Mutating an antibody against a protein kinase domain-containing protein

The target was a protein kinase domain-containing protein from Euteleostomi.

Target sequence: LFQLVILVFTMELFKQQDVEDFYEVGEELGSGQFAIVKQCRERSSGLDYAAKFIKKRQSLASSRGVRREDIEREVTILQQVQHPNIVTLHDVYENRTDVVLILEL

Starting antibody Fv, numbered sequentially along each chain: VH: QVQLQESGPGLVAPSQSLSITCTVSGFSLTSYVINWVRQPPGKGLEWLGMIWHTGRIAYNSALKSRLSISKDNSKSQVFLKMNSLHTDDTARYYCARMQEASLAYWGQGTTVTVSS VL: DIVLTQSPASLSASVGETVTITCRASGNIGDLLAWYQQKQGKSPQLLVYYASNLADGVPSRFSGSGSGTQYSLKINSLQPDDFGSYYCQHVSPRSLTFGGGTKLEIK

This is the structural model for those sequences.
């Protein structure tokens, strides 16, 4: 019961939509072991952001990808902080393989 | 065809509140960012704030304590409220739709006079 | 926050002349700079977006240029209909800013 409620709550925070329907994704700005950062442009405004594609861990036995709870922790922290020296989270998308964070540049 | 139209009170006394409605047609508020801009008589353009398709809002920091922007997507309306009016708030008030990081579509504007 | 400084504040010119209006940003804004024309009693009209792209329906005698912190609007062969006020504009995810304006008057 609590696990189902937690899952439903976190699905409300992450949009289950294709990020490319709302953003024009451009060149890679950087990459790490489980994340790629690309430039993107929001279609509704024409403003530029960074899109951080975080590879999800597909099974408990795998060491590939980031655990869901770690992604959720990062999102929660970014949502709670507004500071001129801290990256601002604009939006969050999710597909089968990735969570995509839209970040102000 | 894209249209925006502002509707406001015309004359308002100081210390009271201003409410202006921007009614849009030809597009959905779920797809575009709407801006509020004002222009005092004989002066330049001053940005007040913007509301995203998602409902996220940014305000002019100098006016933030007195401003409130909201919208009703189903009615195709965007609302501006400004509290604690001064005579300096006398201006023509515009709503405008953002596109390509610019304001491509503007309403005709509505004049608000703050006078006792 | 970015501050936009337009110059000149006012300008007198004759029909047929070429004029240049400048907009200087307090920091690097890339191509996120737009230009507007406003005729007396009318709403502003977009002329240029992304620093150099001409908006639909704008005559080719208008052109925008610049990058970084320095931007210009050039108007070739002024027509009577070109007199009015001109504004530059920048936008970021947190704010939108206009320049102080340039009034273009007939000499």
């Amino acid at each position: 019961l609590f696990q189902l409620v937690i899952l439903v709550f976190t699905m409300e925070l992450f949009k289950q939509q294709d990020v490319e329907d709302f953003y024009e994704v451009g060149e890679e700005l950087g990459s790490g072991q489980f994340a790629i950062v690309k430039q993107c442009r929001e279609r509704s405004s024409g403003l530029d952001y960074a899109a951080k594609f975080i590879k999800k861990r597909q099974s408990l036995a795998s060491s590939r990808g980031v655990r869901r709870e770690d992604i959720e922790r990062e999102v929660t922290i970014l949502q709670q902080v507004q500071h001129p020296n801290i990256v601002t989270l604009h939006d969050v998308y999710e597909n089968r393989t990735d969570v995509v964070l839209i970040l102000e540049l | 065809q894209v249209q925006l139209q502002e509707s406001g009170p015309g004359l308002v006394a100081p210390s009271q509140s201003l409410s202006i409605t921007c009614t849009v047609s030809g597009f959905s508020l779920t797809s575009y960012v709407i801006n509020w801009v004002r222009q005092p008589p004989g002066k330049g353009l001053e940005w007040l704030g913007m509301i995203w398709h998602t409902g996220r809002i940014a305000y002019n920091s100098a006016l933030k304590s007195r401003l409130s922007i909201s919208k009703d997507n189903s009615k195709s309306q965007v609302f501006l409220k400004m509290n604690s009016l001064h005579t300096d708030d006398t201006a023509r008030y515009y709503c405008a739709r953002m596109q390509e990081a610019s304001l491509a579509y503007w309403g005709q504007g509505t004049t608000v006079t703050v006078s006792s | 926050d970015i501050v936009l400084t337009q110059s000149p504040a006012s300008l007198s010119a004759s029909v047929g002349e070429t004029v240049t209006i400048t907009c200087r940003a307090s920091g690097n804004i890339g191509d996120l700079l737009a230009w507007y024309q406003q005729k007396q009693g009318k709403s502003p009209q977009l002329l240029v977006y992304y620093a150099s792209n001409l908006a639909d329906g704008v005559p080719s005698r208008f052109s925008g240029s610049g990058s970084g912190t320095q931007y210009s609007l050039k108007i070739n062969s002024l027509q009577p209909d070109d007199f009015g006020s001109y504004y530059c504009q920048h936008v970021s995810p947190r704010s939108l800013t206009f320049g102080g304006g340039t009034k273009l008057e007939i000499k």

All structures and binding effects described here were computed, and none should be taken as a laboratory measurement.

The first mutant, heavy-chain H53F and T54V with light-chain V91L, gave a large loss in predicted affinity against the starting reference. H53 had hydrogen-bonded to the target's S44, which phenylalanine's side chain cannot do. T54 had grazed target K15 and D91, and V91 had rested on target L47. The mutant had no reliable modelled pose, so the cause remained uncertain.

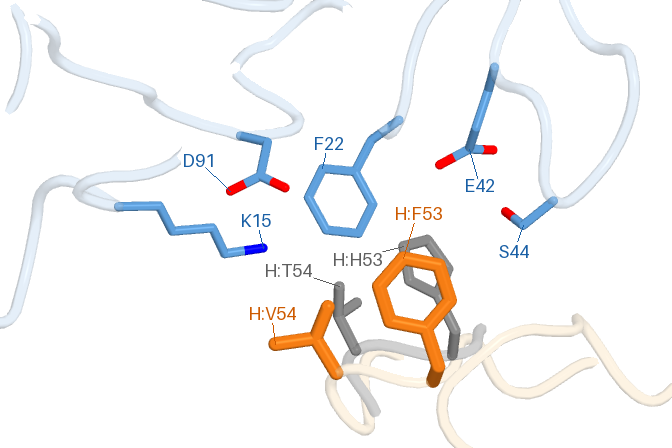
Heavy-chain H53F and T54V overlaid on the earlier pose near target K15, E42, S44 and D91, with old side chains gray, new ones orange and target residues blue. These views use one predicted model apiece and draw its polar contacts as dashes; the text goes by what most predictions agree on, which may be fewer bonds.

Heavy-chain Y32T and T54H were examined next, and they enhanced predicted binding. Position 32 only brushed target S44 either way. H54, however, reached further than threonine, packing against target H90 and D91 and hydrogen-bonding to the H90 backbone. That made histidine the likelier contributor, though it was not tested alone. Light-chain Y50 lost its packing on target R41. This mutant became the reference.

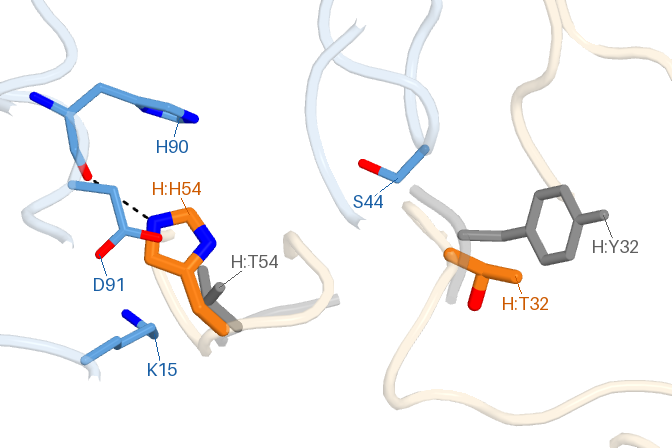
Heavy-chain T54H and Y32T with target K15, S44, H90 and D91.

Under light-chain G30S, predicted binding was far worse, and no dependable pose emerged. G30, in CDR-L1, had made no stable contact with the target, so contacts did not explain this. Glycine may have allowed a loop shape that serine disfavors.

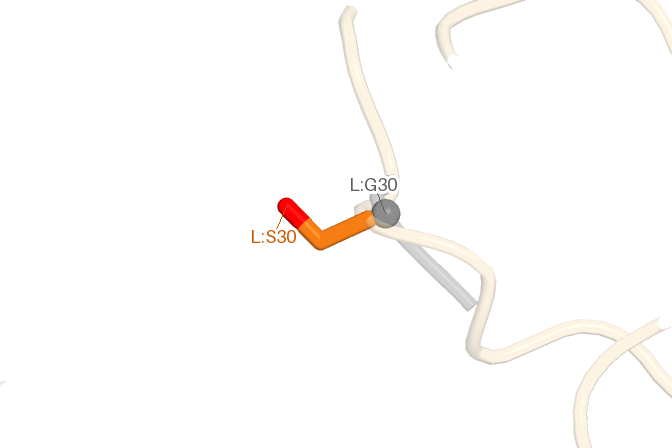
Light-chain G30S overlaid on the earlier pose, with no target residue close enough to draw.

Given heavy-chain V33T with light-chain Y50T and R94T, modelled binding dropped sharply. V33 had packed against target S44 and S45, Y50 had hydrogen-bonded to the target's G46 backbone, and R94 had made a hydrogen bond to target T88 and a salt bridge to E104. Threonine was probably too short to replace the tyrosine or arginine, but the mutant could not be placed with confidence.

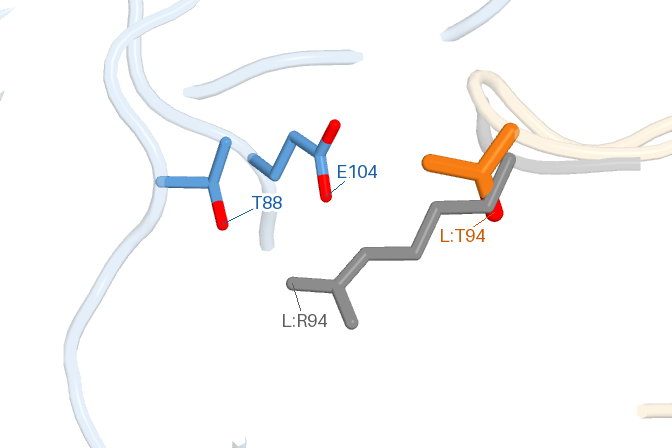
Light-chain R94T overlaid on the earlier pose beside target T88 and E104.

Our model estimated that heavy-chain R56N with light-chain L32R and Y50I left binding about unchanged. R56 had bonded to the target's L89 backbone, packed on H90 and paired with E104, whereas asparagine bonded only to the H90 backbone. I50 lost tyrosine's hydrogen bond to the target's G46 backbone, but R32, replacing a leucine that skimmed target L47, supplied one and perhaps compensated. The reference was kept.

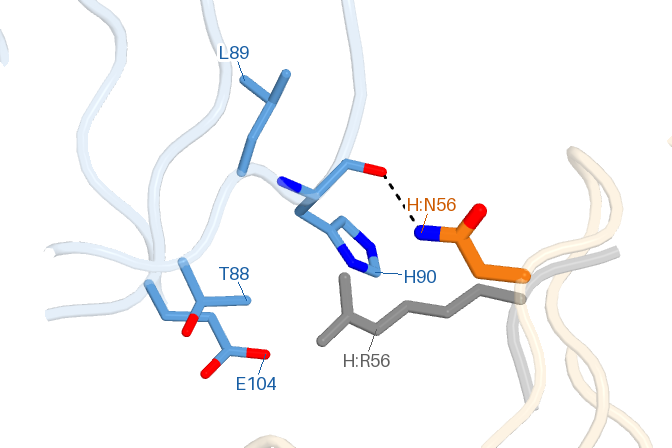
Heavy-chain R56N with target T88, L89, H90 and E104.

Light-chain V91S brought a large loss in predicted affinity. Both side chains at this CDR-L3 position only grazed target L47. Elsewhere, heavy-chain M98 gained packing on L47, while heavy-chain V33 lost it on target S44. Light-chain D31 formed a salt bridge with target R41 but approached the like-charged D48. These mixed shifts did not clearly account for so large a loss.

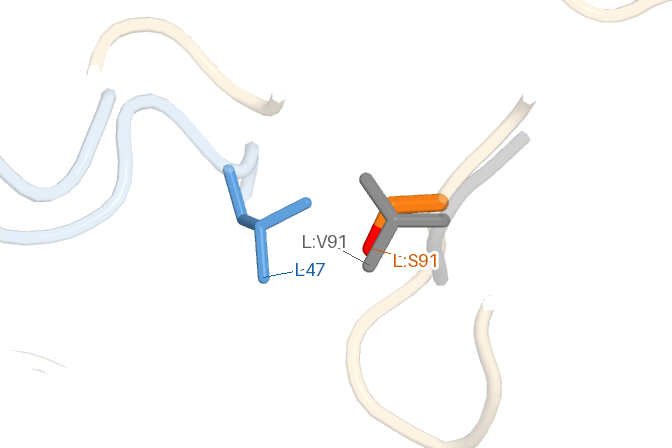
Light-chain V91S beside target L47.

Heavy-chain V33E was then paired with light-chain R94Q, and predicted binding was diminished. E33 hydrogen-bonded to target S44, but lost valine's packing and sat near the negative target E42. Q94 gave up arginine's bonds to target T88 and E104, keeping only a faint touch on E104. Heavy-chain H53 switched from target S44 to K15 and E42, while light-chain Y50 and P93 lost their holds on target G46 and Y49. The reference stood.

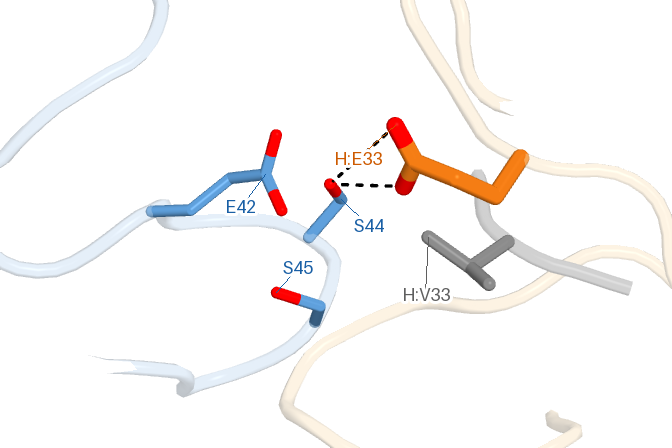
Heavy-chain V33E with target E42, S44 and S45.

Under light-chain L32S, V91S and R94Q, predicted binding was better. S32 made no lasting contact and S91 stayed at the edge of target L47, but Q94 now packed against target E104 and hydrogen-bonded to it. Heavy-chain W52 and M98 settled onto L47, and W52 bonded to target Y49, although some heavy-chain contacts with target S44 and D91 were lost. The smaller side chains may have let the antibody reseat. Since V91S alone had fared badly, the benefit seemed to depend on the combination. All three mutations entered the reference.

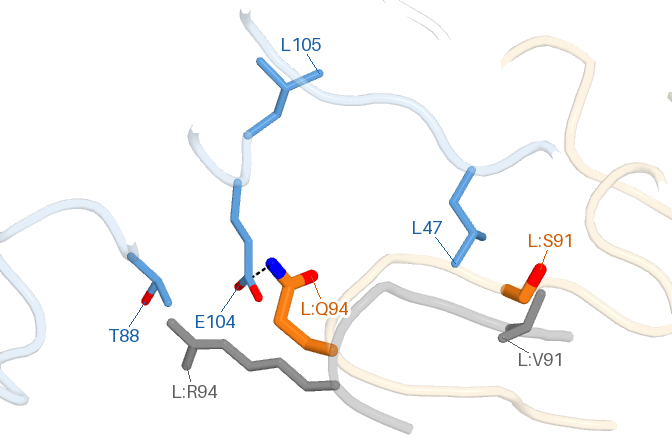
Light-chain R94Q and V91S with target L47, T88, E104 and L105.

Given heavy-chain V33E on this new reference, modelled binding rose. Valine, in CDR-H1, had packed only on target S45. Glutamate packed on both S44 and S45 and hydrogen-bonded to S44 and the S45 backbone, apparently outweighing its closeness to target E42. The earlier mutant with V33E and R94Q had lacked that fuller fit, which suggested that the two light-chain serines helped set it up. V33E was carried forward.

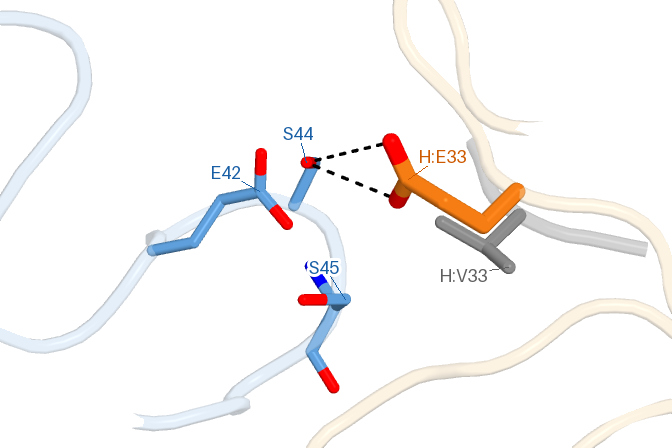
Heavy-chain V33E with target E42, S44 and S45.

Our model estimated that heavy-chain S31T with light-chain S92N greatly diminished binding, leaving no trustworthy pose. The serines had made only glancing contact, with target S44 and L47 respectively, so lost contacts offered little explanation.

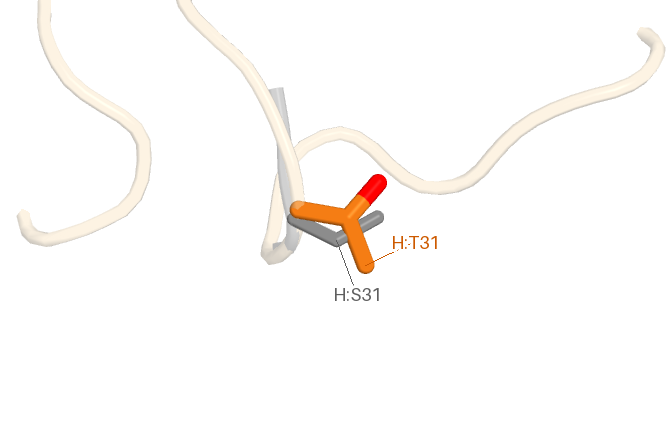
Heavy-chain S31T overlaid on the earlier pose, with no target residue near enough to show.

Heavy-chain S31I gave a loss in predicted affinity. Isoleucine skimmed target S44 just as serine had, and the contacts revealed no cause. Both replacements tried here were branched near the backbone, which may have suited this loop poorly.

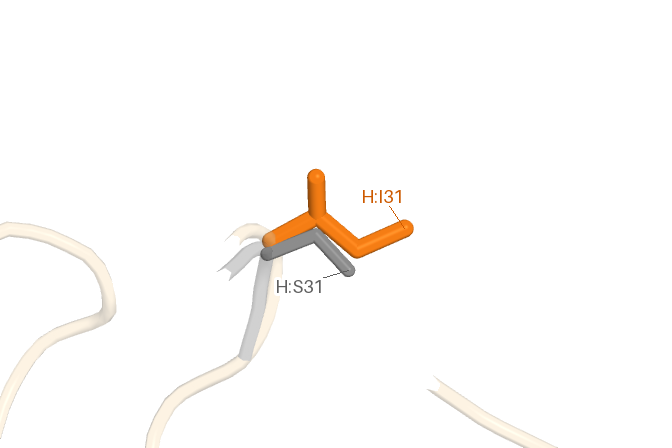
Heavy-chain S31I, with no target residue within drawing range.

Heavy-chain H54R was examined with light-chain S92T, and predicted binding was much diminished. Arginine packed against target D91 and formed a salt bridge with it, but abandoned histidine's packing and backbone bond at target H90 and came near the positive K15. T92, like serine, hardly reached target L47. The new salt bridge may have been a poor trade, though S92T could also have contributed.

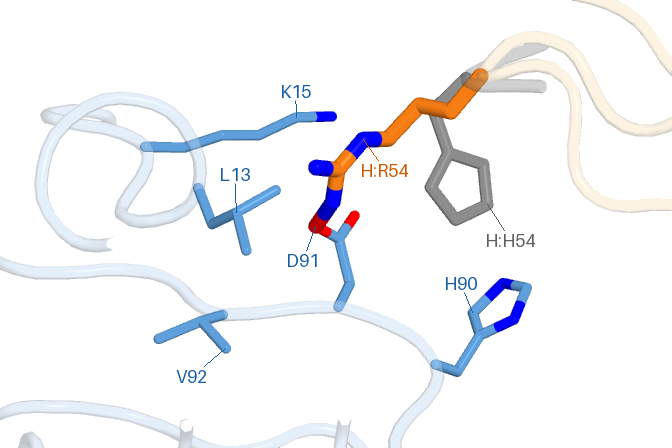
Heavy-chain H54R with target K15, H90 and D91.

Under heavy-chain Q99E with light-chain D31N and P93R, predicted binding was far worse. Position 99 stayed peripheral, near target S44, while N31 lost aspartate's salt bridge to target R41. P93 had packed on target Y49 and E104. Arginine left E104, packing on L47 and Y49 and bonding to Y49 and the D48 backbone. Meanwhile, heavy-chain E33 let go of target S45 and heavy-chain W52 of L47. The new hydrogen bonds apparently could not repay these losses.

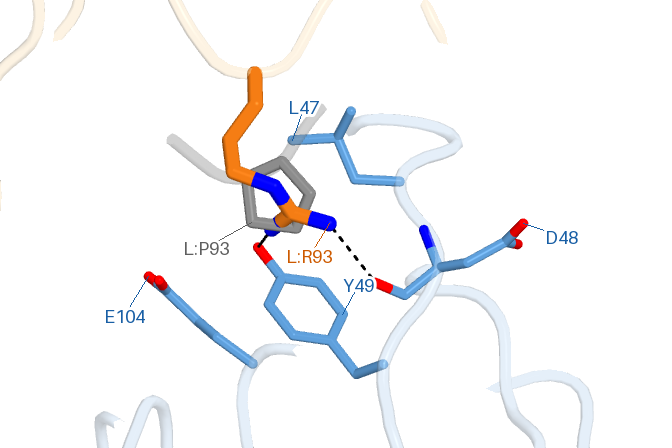
Light-chain P93R with target L47, D48, Y49 and E104.

Given heavy-chain R56H and light-chain P93L, modelled binding dropped steeply. H56 lost arginine's packing on target H90 and its salt bridge to E104. L93 shifted from E104 toward target L47 while staying on Y49, and the bridge from light-chain D31 to target R41 disappeared. Both proline replacements had left E104, hinting that the rigid ring held CDR-L3 in place, though neither was tested alone.

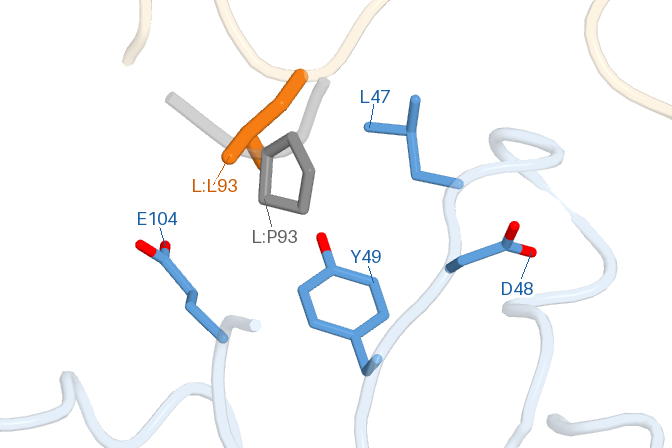
Light-chain P93L with target L47, D48, Y49 and E104.

Our model estimated that heavy-chain H54F, R56D and M98I greatly diminished binding, and it found no convincing pose. Phenylalanine could not reproduce histidine's bond to the target's H90 backbone. Aspartate put a negative charge where arginine had paired with target E104, and isoleucine replaced a flexible methionine lying against target S45 and L47. Any of these could have mattered.

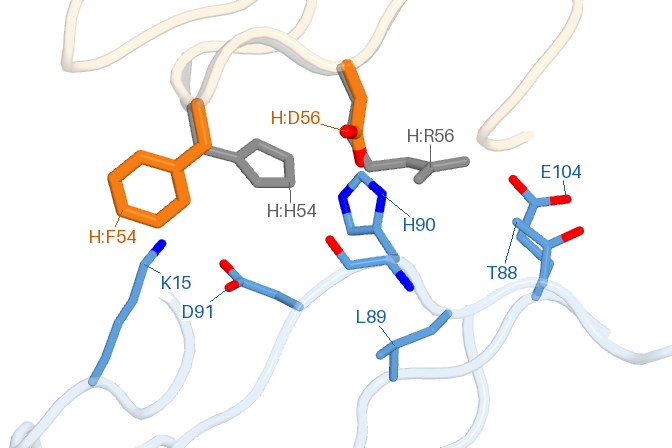
Heavy-chain H54F and R56D overlaid on the earlier pose near target K15, H90, D91 and E104.

The best design carried heavy-chain Y32T, V33E and T54H with light-chain L32S, V91S and R94Q. It had a confidently modelled interface and far better predicted binding than the start.

Final sequence: VH: QVQLQESGPGLVAPSQSLSITCTVSGFSLTSTEINWVRQPPGKGLEWLGMIWHHGRIAYNSALKSRLSISKDNSKSQVFLKMNSLHTDDTARYYCARMQEASLAYWGQGTTVTVSS VL: DIVLTQSPASLSASVGETVTITCRASGNIGDSLAWYQQKQGKSPQLLVYYASNLADGVPSRFSGSGSGTQYSLKINSLQPDDFGSYYCQHSSPQSLTFGGGTKLEIK

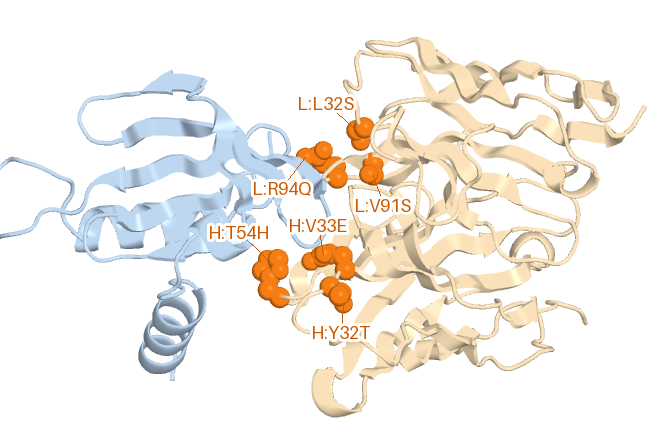
The final complex, with the target pale blue, the antibody pale orange and side chains that differ from the start as orange spheres.

Overall, the predictions favored hydrogen bonding and close packing along the target's S44–S45 loop, supplied by glutamate at heavy-chain 33 and supported by backbone bonds from heavy-chain E100 and A101. On the neighboring strands, they favored large side chains against target L47: heavy-chain M98 and W52, the latter also bonding to target E42 and Y49. Target H90 suited a polar ring at heavy-chain 54. Target E104 was met by heavy-chain R56 and light-chain P93 and Q94, and target R41 by an acid and an aromatic ring, light-chain D31 and Y50.

The predictions disfavored replacing light-chain G30 or heavy-chain S31, despite their scant contact. Mutants that replaced light-chain S92 or P93, or put arginine or phenylalanine at heavy-chain 54, also fared poorly, though always alongside other changes. Light-chain S91 and Q94 were favored only together with light-chain S32, and heavy-chain E33 only once that trio was in place.